# A nanobody against a TetR family regulator

The target is a TetR family transcriptional regulator from Gammaproteobacteria.

Target sequence: MTMQNKMATTRSVGRPSKKQPKISAEIIINAAIKFIDYHGFSALSMRALAKEMGINPMTIYYYFEDKECLVKSIANHLYADIKPNLSDTPSEQIKQLLTEYRGYIVRYPELTLSIFNHPNTFPEQAKRITDTLINLAMKLSLSPEQATLWVYILVDFTHGAALAVSNRQNMDNDISDINYYHQGIDALLRNLNKDYI

Starting nanobody, numbered sequentially along the chain: EVQLQASGGGFVQPGGSLRLSCAASGSTRGLIGVGWFRQAPGKEREFVSAILWYGSDTSYYADSVKGRFTISRDNSKNTVYLQMNSLRAEDTATYYCAPVLRVSGTILVLYWGQGTQVTVSS

Folding the sequences together gives this model.
Amino acid sequence: MTMQNKMATTRSVGRPSKKQPKISAEIIINAAIKFIDYHGFSALSMRALAKEMGINPMTIYYYFEDKECLVKSIANHLYADIKPNLSDTPSEQIKQLLTEYRGYIVRYPELTLSIFNHPNTFPEQAKRITDTLINLAMKLSLSPEQATLWVYILVDFTHGAALAVSNRQNMDNDISDINYYHQGIDALLRNLNKDYI
Amino acid sequence: EVQLQASGGGFVQPGGSLRLSCAASGSTRGLIGVGWFRQAPGKEREFVSAILWYGSDTSYYADSVKGRFTISRDNSKNTVYLQMNSLRAEDTATYYCAPVLRVSGTILVLYWGQGTQVTVSS
């Protein structure tokens, strides 16, 4: 095919057209995630993000009242696809969900710490994951009270393990840490239905 | 802070094979996924394949390469591979690897690295 077969997009003169992408909440959230990866979480502000995007800060404020609202939305978008593989056993599904969740904490530890420090930023998707884990634990013959307790133990272990990795300055990669984390999760899961809790 | 370098490009005849490498250097802490993208002359950069470290489905392919290309990961060498089989002239492009996330059902590229040229011609 030659250059003359290249389709020209006719988008001007007398018609509504998309010459530039419309700014949306999703576009702002994706830009914020990239901003965090390039500049770090501590540099994130509504004005700094707007400058990076080349837009008026008022555009960001239209979608997000403040930084806390933006942080909550970022976390919701990051966690949105953390879902169980329904073909796995309930125990395998618990481990898979927690492993994926761990990965985001290791990548964005300051985001996680910010949410801990500002409880009103607790993302709905984190609650969904917790509720999913509780339901899976009940499929392993736990009462609702036992399931809730064990899920908090597993989640707290996951937070602690992930944040501890993030503080280690000299790790070569995540592989040895993930293997160690899996050993801990496996140990906890082996004890889920035994003579306590 | 992770650095991704694509390599392994070259010249190959139609129907041939190449294996591209995406080597990670620096800290790979928090690396969740790697994607391959390509840009043919005069065209926009397009998605080829991605591999995620975690999740229920870890490998993704564009329809145009499904069944011909295989993405894989070698954890011992911090390297992701793209095995390209049954190559066609339309696969001619500069290939890039990049760190990616899955965000609300889509693959988000975090930043771009250097590319490697693949040329499929007789």

All structures and effects on binding here are a prediction model's estimates, and none has been measured.

## CDR1 and the target's Asp37 and Arg107

The model says Gly30Arg, in CDR1, strengthens the interface. The binder's Gly30 offers only a backbone hydrogen bond to the target's Arg107. Arginine keeps it, lies against Arg107, bonds to its backbone and forms a salt bridge with the target's Asp37, which presumably outweighs having like charges so close. The binder also shifts, bringing its Arg29 to the target's Met171 and Asp174. This candidate becomes the parent sequence.

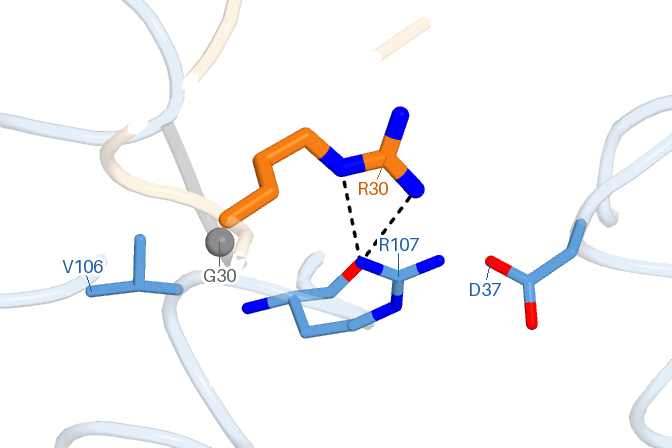
Gly30Arg by the target's Asp37, Val106 and Arg107, with the old side chain gray, the new one orange and target residues blue. Here and below, any dashes link polar atoms that lie close in one sampled model; the text counts only contacts that most of the models share.

## The three loops across the target's helices

If Tyr54Asn in CDR2 is applied with Arg102Leu and Ser104Gly in CDR3, predicted binding falls sharply. The binder's Tyr54 rests on the target's Thr99, Glu100 and Ile178, whereas asparagine reaches only Glu100. Leu102 cannot keep arginine's salt bridge to the target's Asp81, though Gly104 retains its backbone bond there. As the pose moves, the binder's Arg30 loses Asp37 too. Any of these losses could contribute.

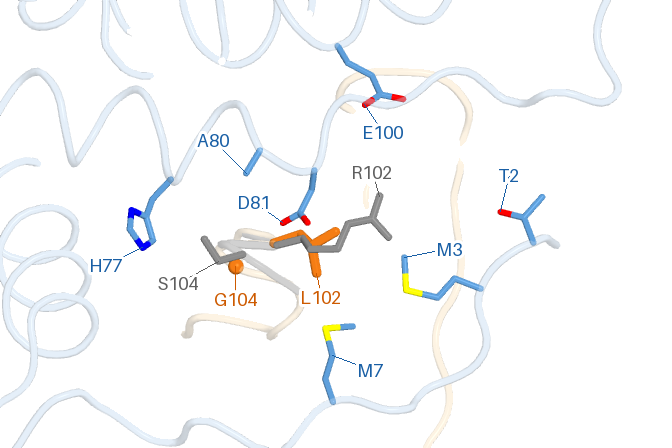
Arg102Leu and Ser104Gly near the target's His77, Ala80 and Asp81.

In the candidate with Arg29Phe, Ser104Gly and Leu110Met, the predicted hold is far weaker, and the model cannot place the binder reliably. In the parent sequence, Arg29 bonds to the backbone of the target's Arg168 and Met171, which a phenyl ring cannot do. But Ser104, by the target's Asp81, and Leu110, against its Asp37, change too, so the cause stays open.

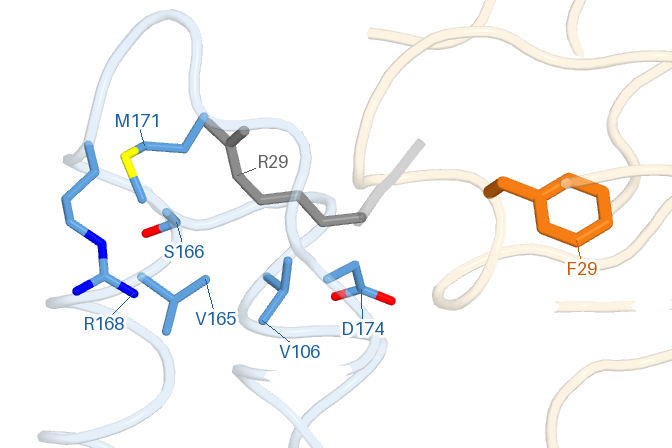
Arg29Phe laid onto the earlier pose, near the target's Val106, Arg168, Met171 and Asp174.

The model says Arg30Trp with Ile32Met greatly weakens the interface, leaving no trustworthy pose. Tryptophan gives up the charge that pairs with the target's Asp37, while methionine puts a longer, more flexible chain where the binder's Ile32 fits against the target's Gly103 and Tyr104. Either could be costly.

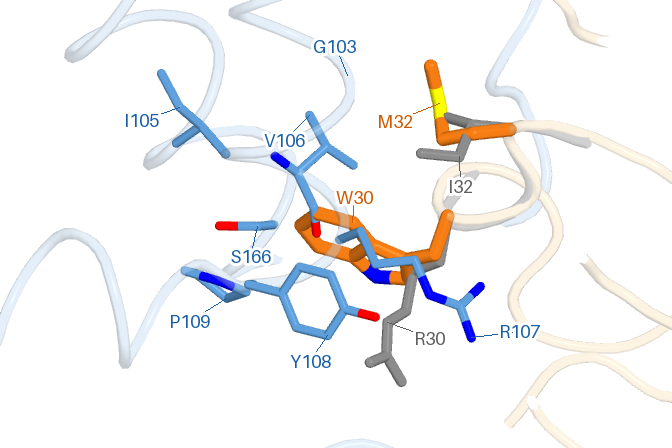
Arg30Trp and Ile32Met laid onto the earlier pose, near the target's Gly103, Val106 and Arg107.

With Gly55Ser and Val109Ile, binding is expected to drop steeply, and again no pose is dependable. The binder's Gly55 only grazes the target's Gln96 and Glu100, and its Val109 only brushes Lys34. Such faint contacts do not explain the result.

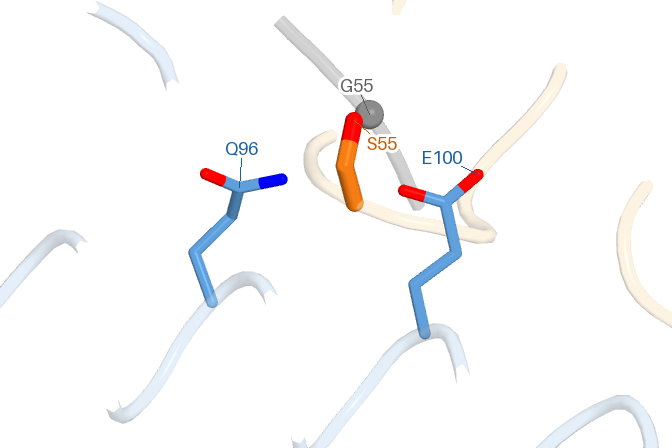
Gly55Ser laid onto the earlier pose, beside the target's Gln96 and Glu100.

In the candidate combining Gly26Val, Tyr54Arg and Gly55Lys, the modelled hold is much weaker, with the binder's placement uncertain. Both glycines lie at the fringe of the interface, Gly26 near the target's Asp172, and Tyr54 lays its ring on the target's Thr99, Glu100 and Ile178. Positive side chains might seem suited to Glu100, but losing the ring or the glycines' backbone freedom may cost more.

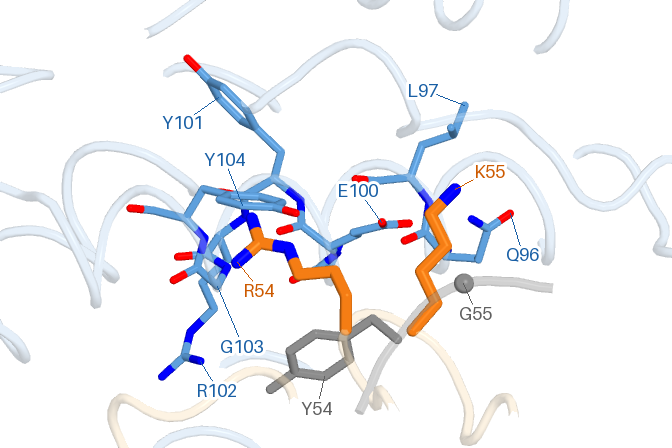
Tyr54Arg and Gly55Lys laid onto the earlier pose, near the target's Gln96, Thr99 and Glu100.

## CDR3, its neighbors and the surface around Asp81

The model says Arg102Tyr alone weakens the interface severely, and it finds no convincing pose. The binder's Arg102 lies against the target's Asp81 and forms a salt bridge with it. Tyrosine supplies bulk without charge, so, with leucine also in a poorly faring candidate, I suspect the charge matters.

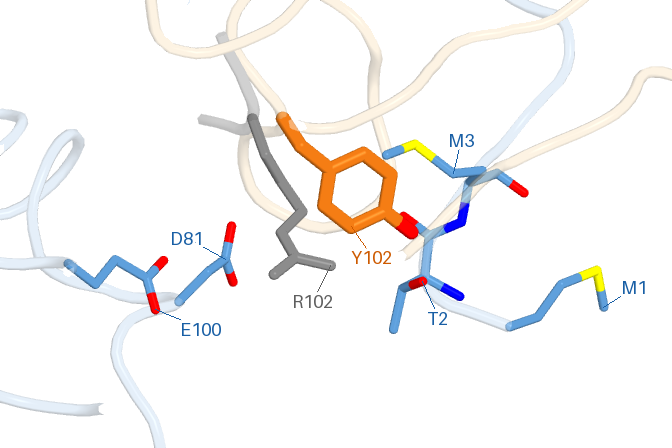
Arg102Tyr laid onto the earlier pose, near the target's Asp81 and Glu100.

If Gly33Arg in CDR1 and Ser104Ala in CDR3 are applied, predicted binding goes up. The binder's Gly33 has no steady partner, but arginine reaches the target's Glu100 for a salt bridge. Ala104 keeps the backbone bond to the target's Asp81 and settles against His77, bonding backbone to backbone. In the shifted pose, the binder's Ser27, Thr28 and Arg29 gain hydrogen bonds to the target's Asp174, while Tyr54 leaves Thr99. The substitutions cannot be credited separately, and both enter the parent sequence.

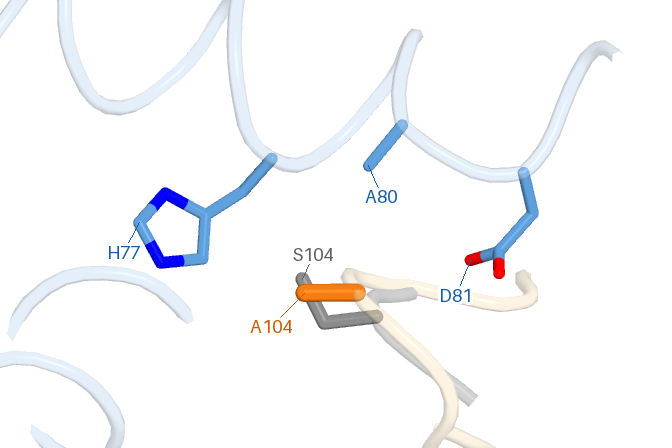
Ser104Ala beside the target's His77, Ala80 and Asp81.

In the Ala104Arg candidate, the predicted hold is weaker. Arginine touches the target's Asp81 and Lys83 but makes no salt bridge, and alanine's contacts with His77 disappear. The binder's Val103 also leaves the target's Ile33 and His77. Despite new bonds elsewhere, a small residue seems to seat this loop better.

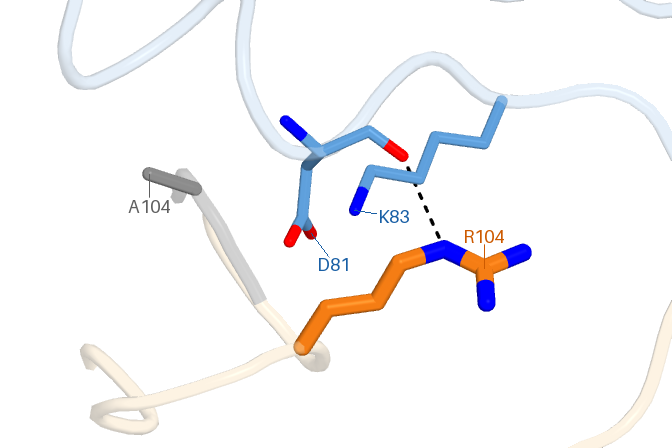
Ala104Arg by the target's Asp81 and Lys83, with the old binder laid onto the new pose.

The model says Gly55Trp, Arg102Ser and Val109Pro together weaken the interface greatly, with no reliable placement. Serine cannot make Arg102's salt bridge to the target's Asp81, proline constrains a backbone that bonds to the target's Lys34, and tryptophan adds bulk where glycine skims Thr99. Each is a plausible culprit.

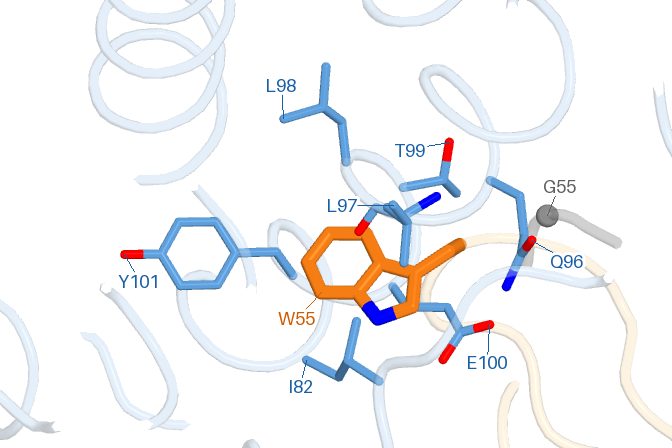
Gly55Trp laid onto the earlier pose, near the target's Gln96, Thr99 and Glu100.

If Gly55Trp is paired with Val103Ile, expected binding falls a long way, and the pose is again unresolved. The binder's Val103 nestles against the target's Ile33 and His77, and Gly55 sits at the edge by Thr99. Both side chains grow, but without a dependable structure I cannot say whether either crowds the target.

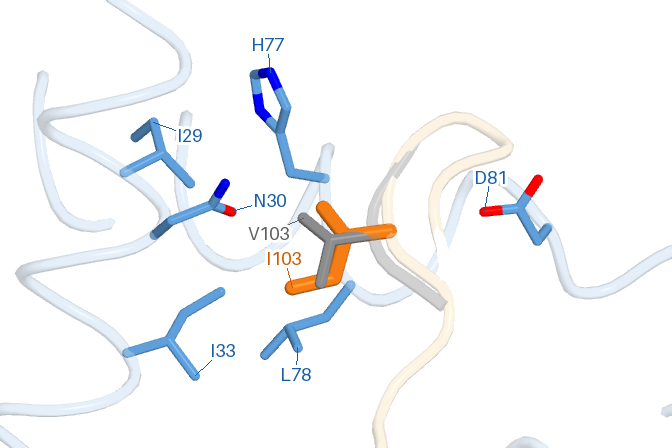
Val103Ile laid onto the earlier pose, near the target's Ile33, His77 and Asp81.

In the Leu101Tyr candidate, the computed hold is far weaker. Leucine contacts the target's Tyr108, whereas tyrosine moves to Arg107 and hydrogen bonds to it and to Tyr104. CDR3 rearranges, with Val103 leaving the target's Ile33 and His77 and Ala104 losing its backbone bond to His77. The ring may disturb the loop's fit, though with new contacts forming too, the size of the drop is hard to explain.

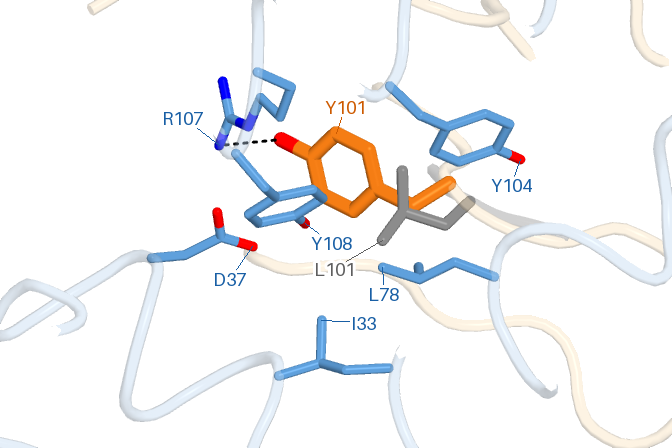
Leu101Tyr among the target's Tyr104, Arg107 and Tyr108.

## CDR2 and CDR1 near the target's Ile178 and Asp174

The model says Tyr54His with Gly55Trp weakens the interface. Histidine preserves tyrosine's contact with the target's Ile178, and tryptophan spreads over Thr99 and His182, where glycine hardly reaches. Yet the binder's Ile32 loses the target's Gly103, so the added surface at the rim may come at the center's expense.

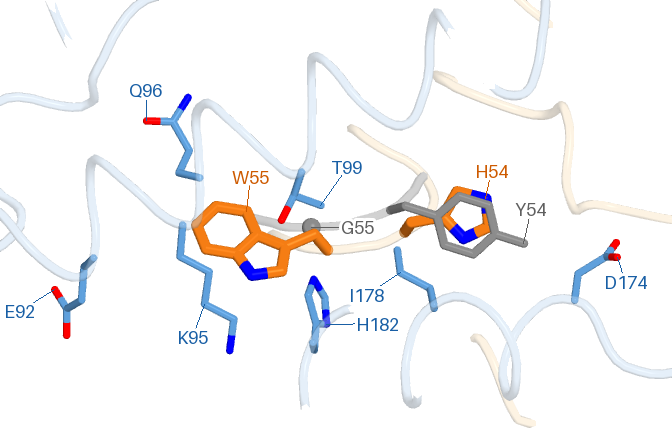
Tyr54His and Gly55Trp near the target's Thr99, Ile178 and His182.

If Arg29Ile is applied, predicted binding drops heavily. In the parent sequence, Arg29 forms salt bridges with the target's Asp174 and Asp177, bonds to the Arg168 backbone and lies along Val106, Val165 and Met171. Isoleucine touches just Val165 and Asp174, and the pose shifts. This mixed patch appears to need both arginine's long hydrocarbon stem and its charged tip.

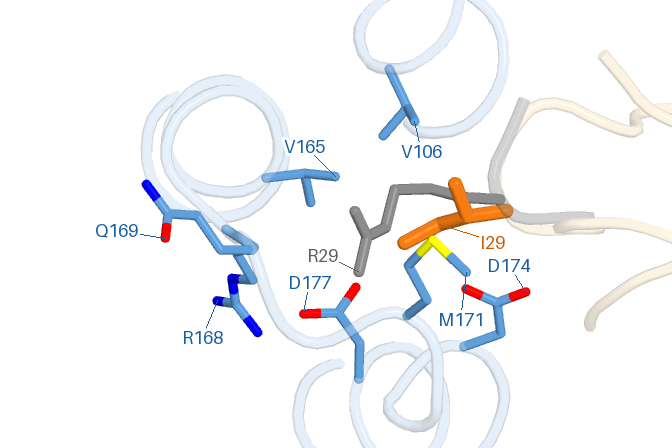
Arg29Ile near the target's Val106, Val165, Met171, Asp174 and Asp177.

## CDR3 along the target's Glu26 to Lys34 and Asp81

In the Leu108Ser candidate, the modelled hold is weaker. The binder's leucine covers the target's Asn30, Ile33 and Lys34, while serine scarcely reaches Asn30. The loop shifts, and its Val103 loses Ile33 and His77. A sizeable nonpolar side chain probably anchors CDR3 on this helix.

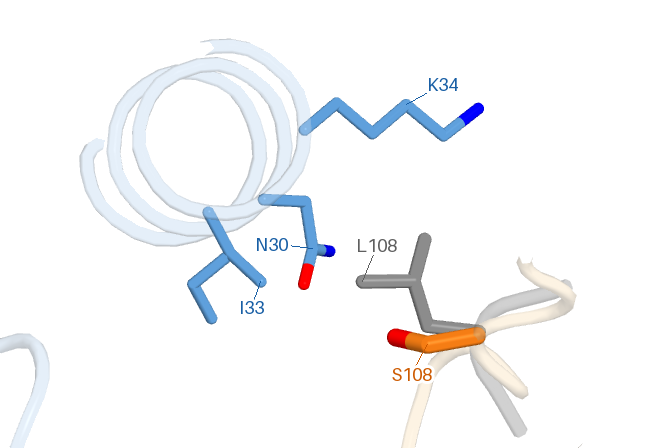
Leu108Ser facing the target's Asn30, Ile33 and Lys34.

The model says Tyr54His, Val103Ile and Thr106Asn together strengthen the interface. His54 stays on the target's Ile178. Ile103 trades valine's contacts with Ile33 and His77 for a place against the target's Asp81, with a backbone bond. Asn106 meets the target's Glu26, also bonding through its backbone, where threonine has no steady partner. The binder's Arg33 takes over the Asp81 salt bridge from Arg102.

All three substitutions join the parent sequence. Tyr54His and Val103Ile each fare badly alongside Gly55Trp, which suggests that context matters.

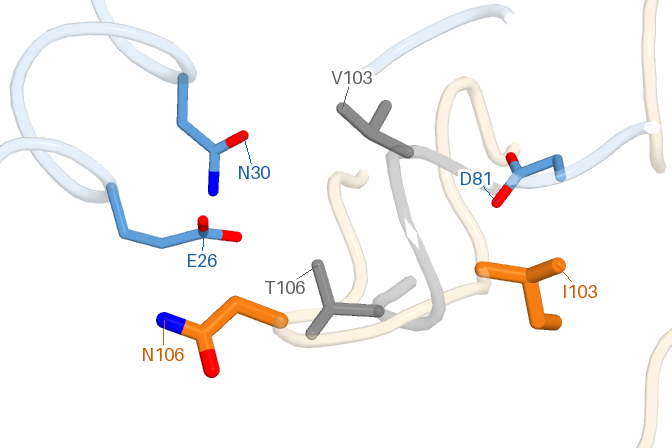
Val103Ile and Thr106Asn by the target's Glu26, Asn30 and Asp81, with the old binder laid onto the new pose.

If Ile103Val is applied, predicted binding goes down. Valine keeps the backbone bond to the target's Asp81 but no longer lies against it. The binder's Arg102 loses the target's Ile33, and its Glu1 loses a salt bridge to Arg107. This reversal isolates isoleucine's contribution: in this setting, its extra carbon seems to help seat the loop.

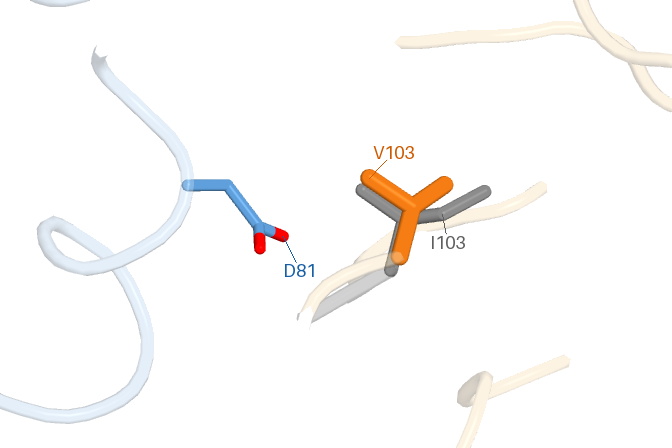
Ile103Val beside the target's Asp81.

## The whole interface

The best design carries Gly30Arg, Gly33Arg, Tyr54His, Val103Ile, Ser104Ala and Thr106Asn. It is predicted to bind far better than the starting nanobody, with a confidently modelled interface.

Final sequence: EVQLQASGGGFVQPGGSLRLSCAASGSTRRLIRVGWFRQAPGKEREFVSAILWHGSDTSYYADSVKGRFTISRDNSKNTVYLQMNSLRAEDTATYYCAPVLRIAGNILVLYWGQGTQVTVSS

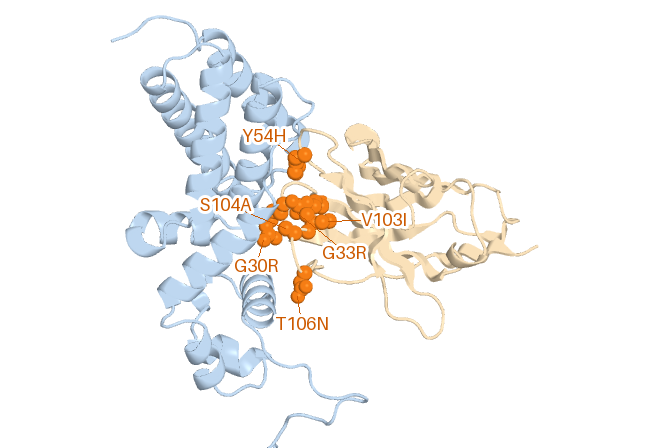
The final complex, with the target pale blue, the binder pale orange and side chains that differ from the start as orange spheres.

The predictions favor arginines facing the target's acidic residues: binder position 29 by Asp174, 30 at Asp37, 33 at Asp81, and 102, which ends up at Glu26. Position 33 has the least direct support, since it never changes alone.

Between these charges, they favor aliphatic side chains: the binder's Ile32 on the target's Gly103 and Tyr104, Leu101 by Arg107, Ile103 on Asp81 and Leu108 over Ile33. Position 104 does best small, with its backbone bonded to Asp81. A ring at 54 against the target's Ile178 and asparagine at 106 by Glu26 are compatible with this fit, though neither is tested alone.

The predictions argue against removing those arginines, putting tyrosine at 101 or arginine at 104, and shrinking Leu108. Gly55 is best left alone too, since every candidate that replaces it is predicted to bind worse, although always in company with other substitutions.